The starting design was an 84-residue minibinder set against a globin domain-containing protein from Phenylobacterium. All structures and binding effects described here were computed, not measured.

Target sequence: MADRGLVVWSLERVGELHGDPTPQVYARLFAASPELEGMFLLDRQGAARGAMLGHVIDTLIDLAGPKAYGANMIYAEMTNHQGLGVPPAQFVTFFDVVRSVFRELLGAEWTAEVDEAWDDTLRDVKSIVAKVEAAQAAA

Starting binder sequence: MSREELREAVEKRVEDGLDAIYDEFGDNPEGIEVSVRYDPDYNIVFLNFPFSHKEYPDVIVHFFFNYDADRDRATEPKYLNLPR

Modelled complex:
Amino acid sequence: MADRGLVVWSLERVGELHGDPTPQVYARLFAASPELEGMFLLDRQGAARGAMLGHVIDTLIDLAGPKAYGANMIYAEMTNHQGLGVPPAQFVTFFDVVRSVFRELLGAEWTAEVDEAWDDTLRDVKSIVAKVEAAQAAA
Amino acid sequence: MSREELREAVEKRVEDGLDAIYDEFGDNPEGIEVSVRYDPDYNIVFLNFPFSHKEYPDVIVHFFFNYDADRDRATEPKYLNLPR
Repeated sequence: MADRGLVVWSLERVGELHGDPTPQVYARLFAASPELEGMFLLDRQGAARGAMLGHVIDTLIDLAGPKAYGANMIYAEMTNHQGLGVPPAQFVTFFDVVRSVFRELLGAEWTAEVDEAWDDTLRDVKSIVAKVEAAQAAA
Repeated sequence: MSREELREAVEKRVEDGLDAIYDEFGDNPEGIEVSVRYDPDYNIVFLNFPFSHKEYPDVIVHFFFNYDADRDRATEPKYLNLPR
């Protein structure tokens, strides 16, 4: 059974070692999907990018723990992004990008147990995204 | 939360959103619209503030956040710019 507390630990540990990982996350996102960069032209100081990463982090913390609001956050964020023409697959990709960056930043500290914890948590994210997509399609 | 309490909470969040827009963009916004949509199934209020930007007339800035009425919690505002 995966210890999802290691997701929270990894989020805190990256902060301790590297500070705010928003620049690294968005550099990786834009390398994979350069067409998205123009949408952030006016985010000169990174406040909007920081807020978006913060919502992903809050979702991961909730899903790794109490599961009190993470599904609602996914629903709300998917709804917002759909209204702006950003597809659900891109939403899921952002979580994968965050995992990829954190794995790189932690290096040897990204143990098999940390990897399993992230796998388990992201499985819930993907399941919730699929349920939201299905509900929206049926509407 | 009662309907009246929800209305008051939403009104405050609209004011907060407008304040945040001016804090971030100064006097560049023009024609700020306020769009509020309540989803009773999730008890979430979607707040959207599209506006024009004086320096970039070919885009619309979409400034937005959500209010979770069950938790009395607003998300940190975000924005994206899209073609007009």

The binder laid its strands and loops across a mostly helical surface. Its fifth strand ran along the target's Met39 to Asp43 and reached Met52 and His55, while its second and third strands covered the target helix from Asn72 to Leu84. Each round made a replacement in the reference, the best design up to that point.

The first round changed binder Glu76 to Thr. This loop residue had rested against target Ala51 and formed a backbone hydrogen bond to His55. The predicted affinity of the variant came out ahead, and it became the reference. Thr kept both interactions, so the contacts did not explain the gain, though a short, branched side chain may have steadied the loop.

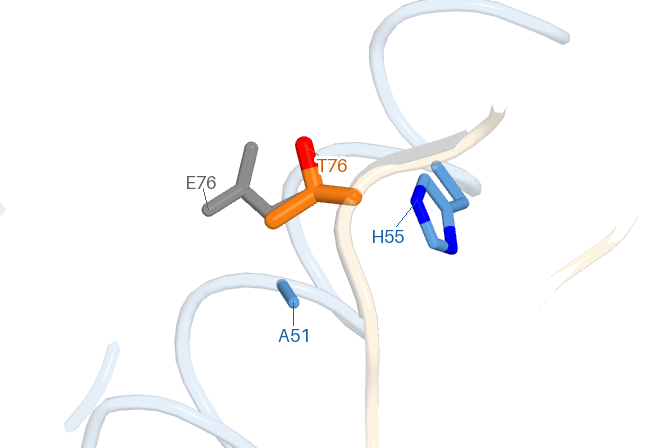
Glu76 to Thr beside target Ala51 and His55, with the old side chain in gray, the new one in orange and target residues in blue. Throughout, dashed lines are the polar contacts of just the one model drawn; the text goes by what most predictions agree on, which may be fewer bonds.

Next, the binder was altered by Asn81 to Val in the fifth strand. Asn had hydrogen-bonded to the backbone of target Gly38, Leu41 and Leu42, touched Met39 and Leu42, and paired backbone to backbone with Met39. The modelled grip stayed about as it was, and Asn was retained. Val lost the side-chain hydrogen bonds but kept the pairing and packing. New contacts from binder Phe25 and Tyr79 to Leu42 may have compensated.

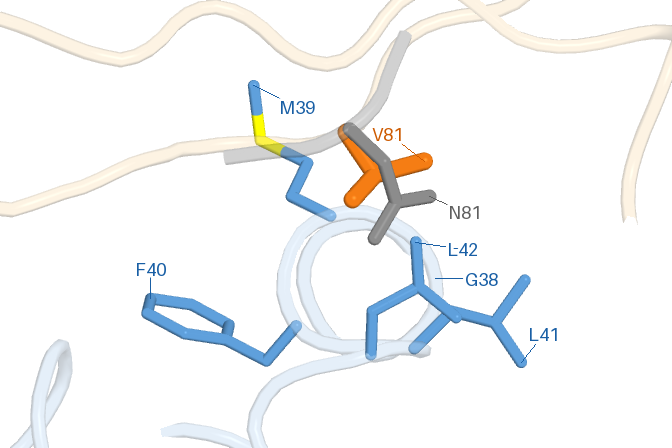
Asn81 to Val with target residues Gly38 to Leu42.

Round three changed Tyr56 to Ser in a binder loop, where the ring had lain against target Leu41, Leu42 and Arg44 and hydrogen-bonded to the arginine. The variant seemed, in the prediction, to bind about as strongly as the reference and was set aside. Ser reached only Leu42, suggesting that the ring's other contacts added little.

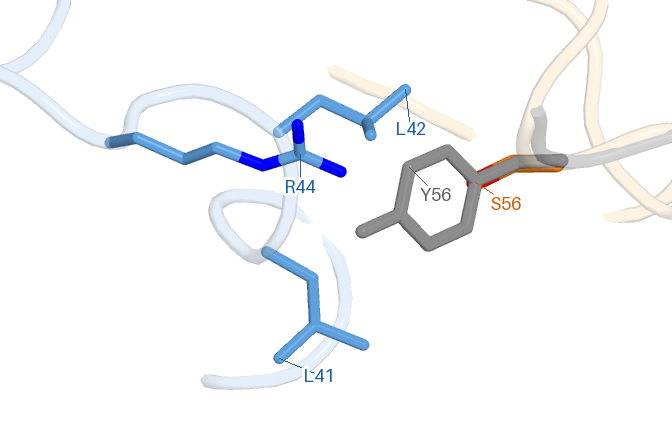
Tyr56 to Ser near target Leu41, Leu42 and Arg44.

Binder Phe46, in the second strand, sat against target Tyr75, Ala76, Thr79 and Asn80. When the binder took on Phe46 to Tyr, its predicted engagement was impaired, so Phe stayed. Tyr gained a hydrogen bond to Thr79 but lost contact with Tyr75. Accommodating the hydroxyl probably moved the ring off its preferred seat.

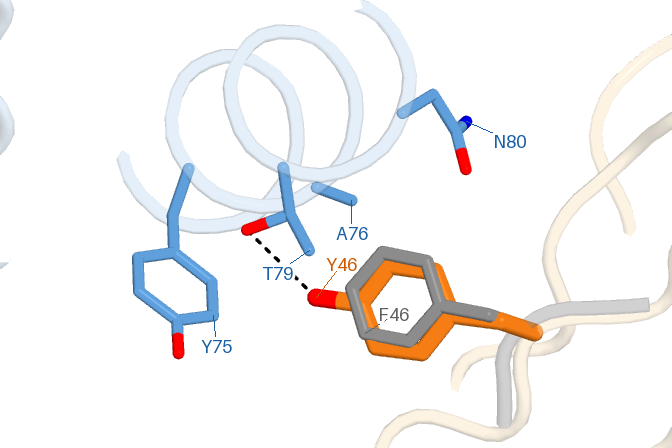
Phe46 to Tyr against target Tyr75, Ala76, Thr79 and Asn80.

In the fifth strand, binder Lys78 touched target Ala51, Met52 and His55, hydrogen-bonded to His55 and formed a salt bridge with Glu77. With Lys78 to Gln, the complex was expected to be about as stable as before, and the reference stood. Gln stayed against Met52 and His55 and hydrogen-bonded to His55 and Glu77, while binder Phe64 picked up target His81. The positive charge appeared dispensable.

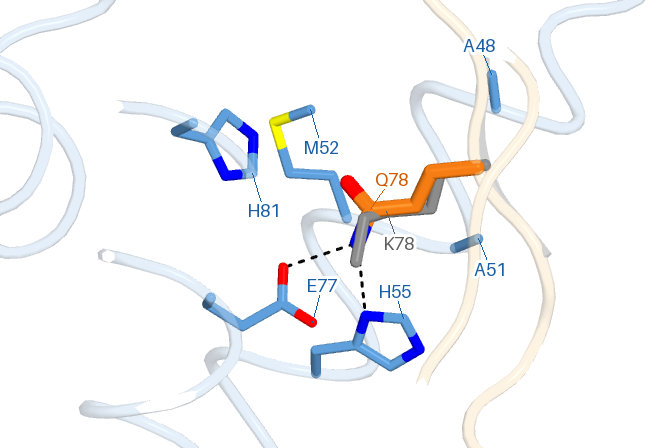
Lys78 to Gln among target Ala48, Ala51, Met52, His55, Glu77 and His81.

Round six considered Phe46 to Val, again replacing the binder ring that spanned target Tyr75, Ala76, Thr79 and Asn80. This greatly worsened predicted binding and was dropped. Of those partners Val reached only Thr79, and it was probably too short to cover the helix face.

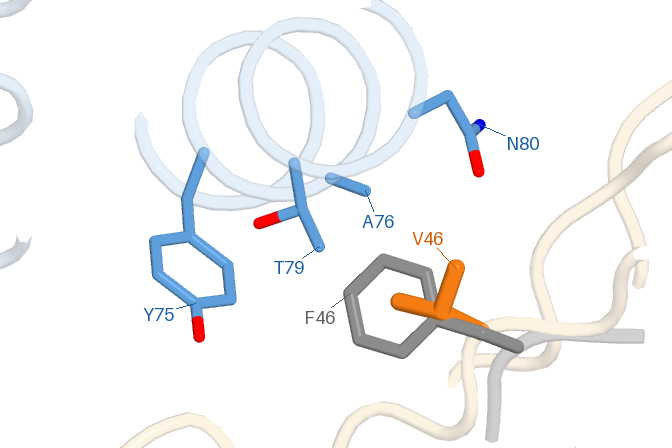
Phe46 to Val with target Tyr75, Ala76, Thr79 and Asn80.

Glu55 to Tyr replaced a binder loop residue that had formed a salt bridge with target Arg44. Set against the reference, the computed affinity came out about even, and Glu remained. Tyr found no lasting partner on the target. The salt bridge was evidently worth little, as is common for charge pairs that compete with water.

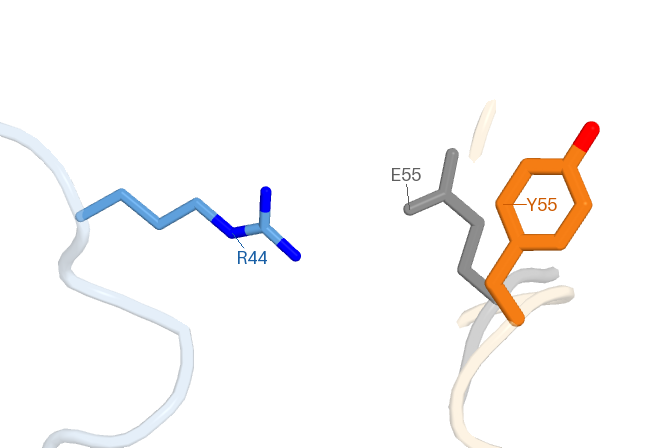
Glu55 to Tyr near target Arg44.

The binder was then altered by Asn81 to Phe, at the position that hydrogen-bonded to the backbone of the target's Gly38 to Leu42 stretch. Its predicted grip was sharply loosened, and the replacement was discarded. Phe kept the backbone pairing with Met39 and touched Met39, Phe40, Leu41 and Leu42, but the side-chain hydrogen bonds vanished, as did those from binder Tyr56 to Arg44 and binder Arg71 to Ala68. Since Val had been tolerated without Asn's bonds, bulk was the likelier problem.

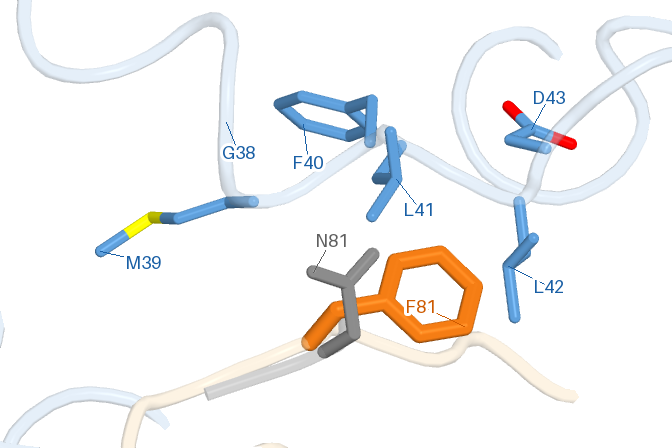
Asn81 to Phe with target residues Gly38 to Asp43.

Round nine changed Arg73 to Lys in the binder's fourth strand, where Arg only grazed target Asp58 in the reference. The modelled variant seemed to bind about as strongly and was not adopted. Lys made no persistent target contact, and binder Arg71 lost its hydrogen bond to Ala68. Neither interaction appeared to bear much load.

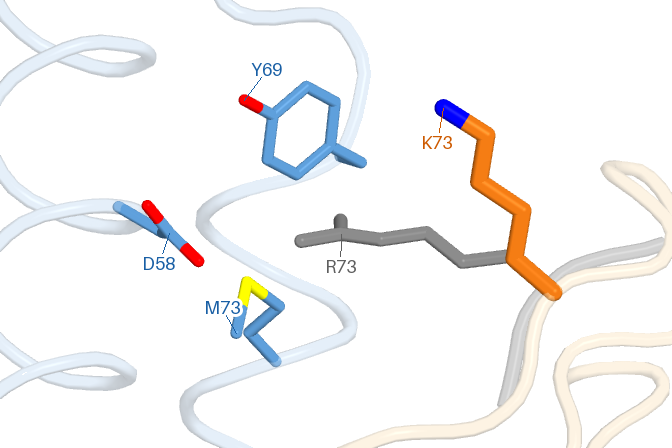
Arg73 to Lys near target Asp58, Tyr69 and Met73.

Asn81 to Trp again replaced the small binder amide that bonded to the backbone of target Gly38, Leu41 and Leu42. With this replacement, predicted engagement was severely impaired, and Asn stayed. The variant could not be placed reliably on the target, so no new contacts could be read. The result fitted the idea that this site had no room for a large ring.

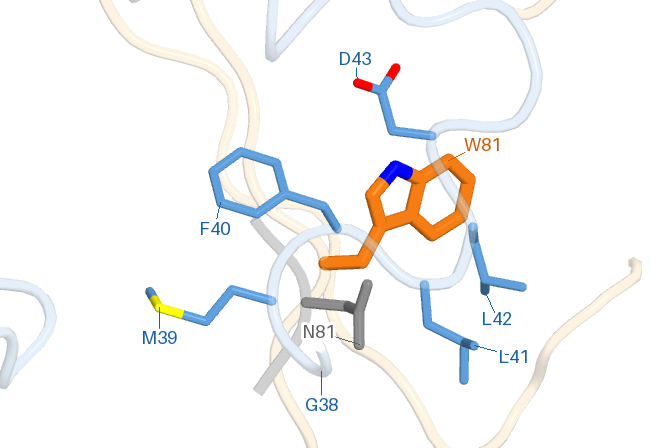
Asn81 to Trp with target residues Gly38 to Asp43.

Binder Glu24, in the first helix, lay close to the like charge of target Asp43. Once the binder acquired Glu24 to Ser, the computed complex was about as stable as before, leaving the reference unchanged. Ser made no regular contact with the target. Any repulsion it relieved had probably been weak.

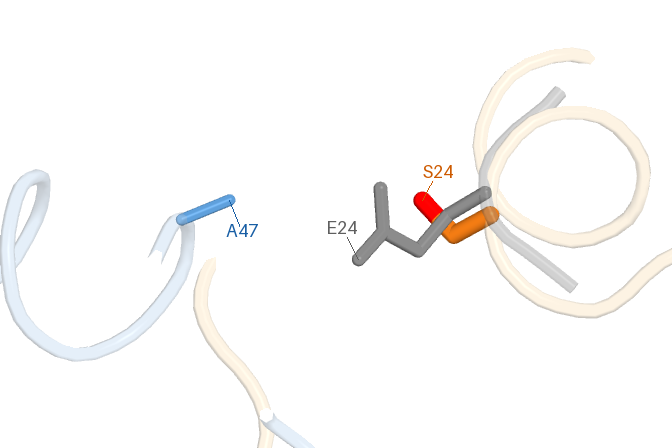
Glu24 to Ser with target Ala47.

Round twelve considered Asn48 to His in the binder's second strand, where Asn just brushed target Asn80. This tended to leave predicted binding alone and was not kept. His made an equally faint contact with Leu84 instead, suggesting a position at the margin of the interface.

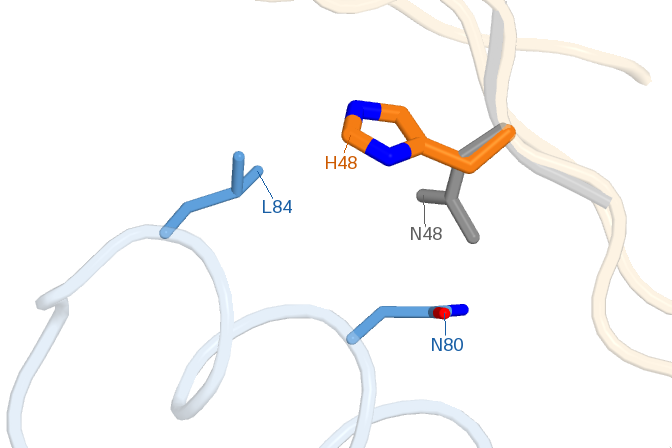
Asn48 to His near target Asn80 and Leu84.

In the same strand, Ile44 to Pro replaced a side chain nestled against target Asn72, Tyr75 and Ala76. The predicted affinity came out far behind that of the reference, and Ile was retained. No trustworthy bound arrangement emerged. Proline lacks a backbone NH and restricts the chain's angles, so it may have distorted the strand that also carried binder Phe46, besides removing Ile's packing.

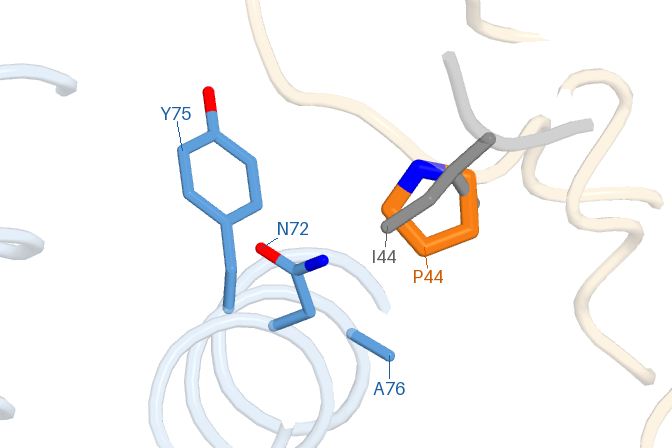
Ile44 to Pro against target Asn72, Tyr75 and Ala76.

Next, the binder was altered by Phe46 to Leu, exchanging the ring over target Tyr75, Ala76, Thr79 and Asn80 for an aliphatic side chain. The modelled grip was loosened, and the reference stood. Leu held Ala76 and Thr79 but missed Tyr75 and Asn80. Its intermediate reach may explain why it cost less than Val.

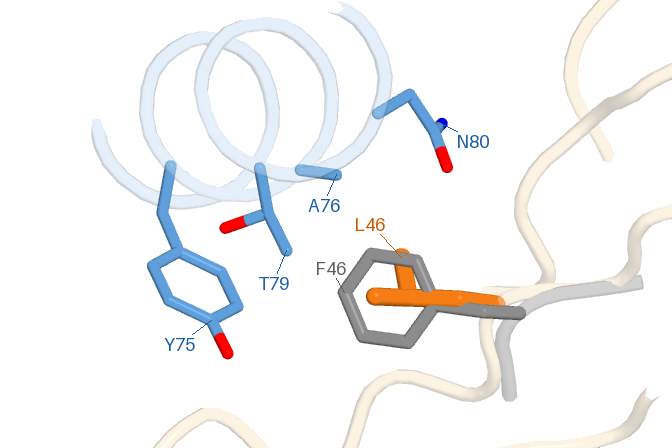
Phe46 to Leu with target Tyr75, Ala76, Thr79 and Asn80.

Round fifteen changed binder Lys78 to Glu, reversing the charge of the residue that touched target Ala51, Met52 and His55 and paired with Glu77. The variant was predicted to bind more strongly and became the new reference. Glu kept the Met52 contact and the His55 hydrogen bond and added one to His81, although it sat near the like charge of Glu77 and binder Asn66 lost its bond to Asn80. Binder Phe64 also met His81, but it had done so with Gln78 for no gain. The carboxylate's bridging of the histidines was therefore the likelier cause.

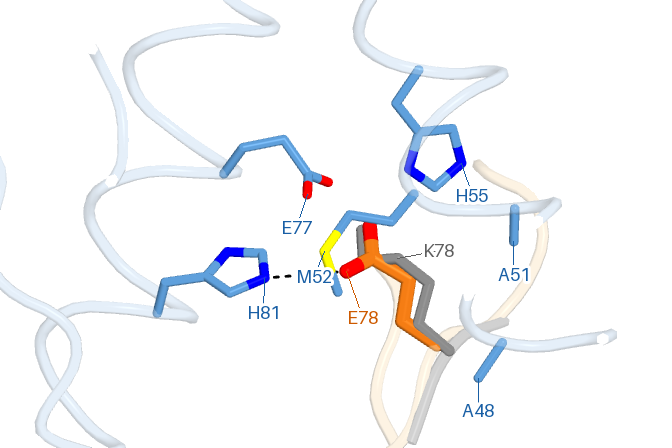
Lys78 to Glu among target Ala48, Ala51, Met52, His55, Glu77 and His81.

Binder Thr75, a loop residue, leaned on target His55 and Met73. When the binder took on Thr75 to Asn, its expected engagement was roughly preserved, and Thr remained. Asn kept His55, gave up Met73 and hydrogen-bonded to Glu77, apparently an even trade.

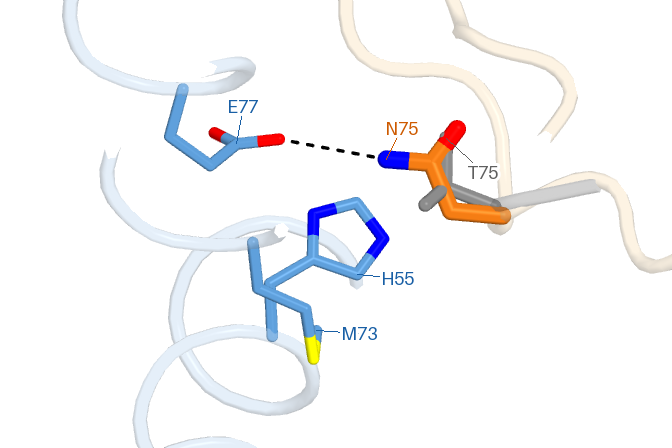
Thr75 to Asn near target His55, Met73 and Glu77.

Round seventeen repeated Phe46 to Leu in the reference that now carried Glu78, with the binder's ring still covering target Tyr75, Ala76, Thr79 and Asn80. This time the complex was predicted to be about as stable as before, and Phe was kept. Leu again reached only Ala76 and Thr79, so its contacts did not explain the milder outcome. Glu78 may have made the interface more forgiving, or the difference may have reflected variation between predictions.

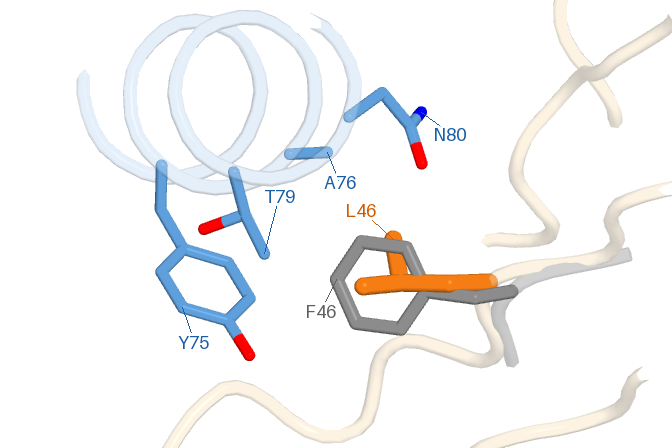
Phe46 to Leu beside target Tyr75, Ala76, Thr79 and Asn80.

Round eighteen considered Tyr79 to Phe in the binder's fifth strand, where Tyr lay against target Asp43 and Ala48 and hydrogen-bonded to Asp43. This improved predicted binding and was carried forward. Phe kept both packing contacts without the hydrogen bond. That bond perhaps had not repaid the cost of drawing the hydroxyl out of water.

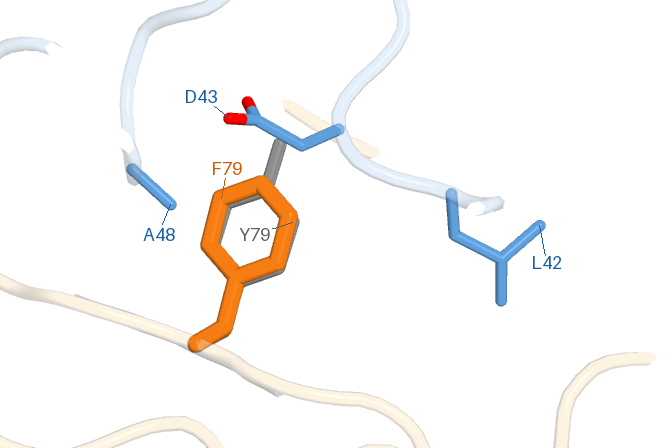
Tyr79 to Phe near target Leu42, Asp43 and Ala48.

The best design overall combined Glu76 to Thr, Lys78 to Glu and Tyr79 to Phe. It was predicted to bind far better than the starting design, with a confidently modelled interface.

Final binder sequence: MSREELREAVEKRVEDGLDAIYDEFGDNPEGIEVSVRYDPDYNIVFLNFPFSHKEYPDVIVHFFFNYDADRDRATTPEFLNLPR

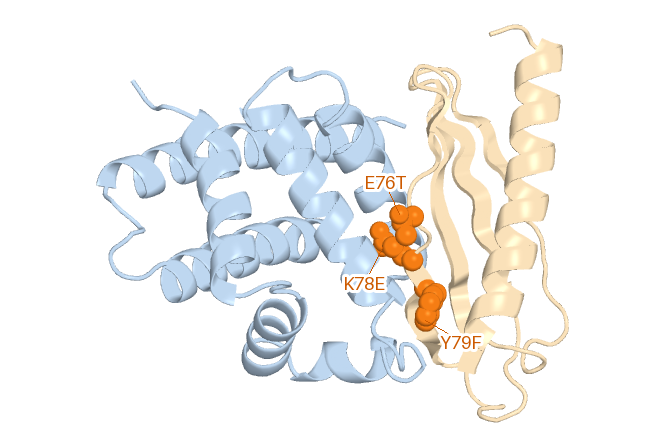
The whole final complex, with the target in pale blue, the binder in pale orange and the side chains that differ from the start as orange spheres.

For this target, the predictions favored a binder anchored by its second and fifth strands. In the second, Phe46 suited the helix face from target Tyr75 to Asn80, with Ile44 alongside. Leu at 46 was at best equal, while Tyr and especially Val there, or Pro at 44, were choices to avoid. In the fifth strand, position 81 needed a compact side chain such as Asn or Val beside target Met39, and large aromatics were strongly disfavored. Position 78 did best with Glu bridging target His55 and His81, position 79 with Phe over Asp43 and Ala48, and nearby loop position 76 with Thr. Binder Leu80 and Leu82 supplied hydrophobic contacts around Met39 but were never varied. Positions 24, 48, 55, 56, 73 and 75 tolerated the replacements tried, and a salt bridge or extra hydrogen bond was no guarantee of better predicted binding.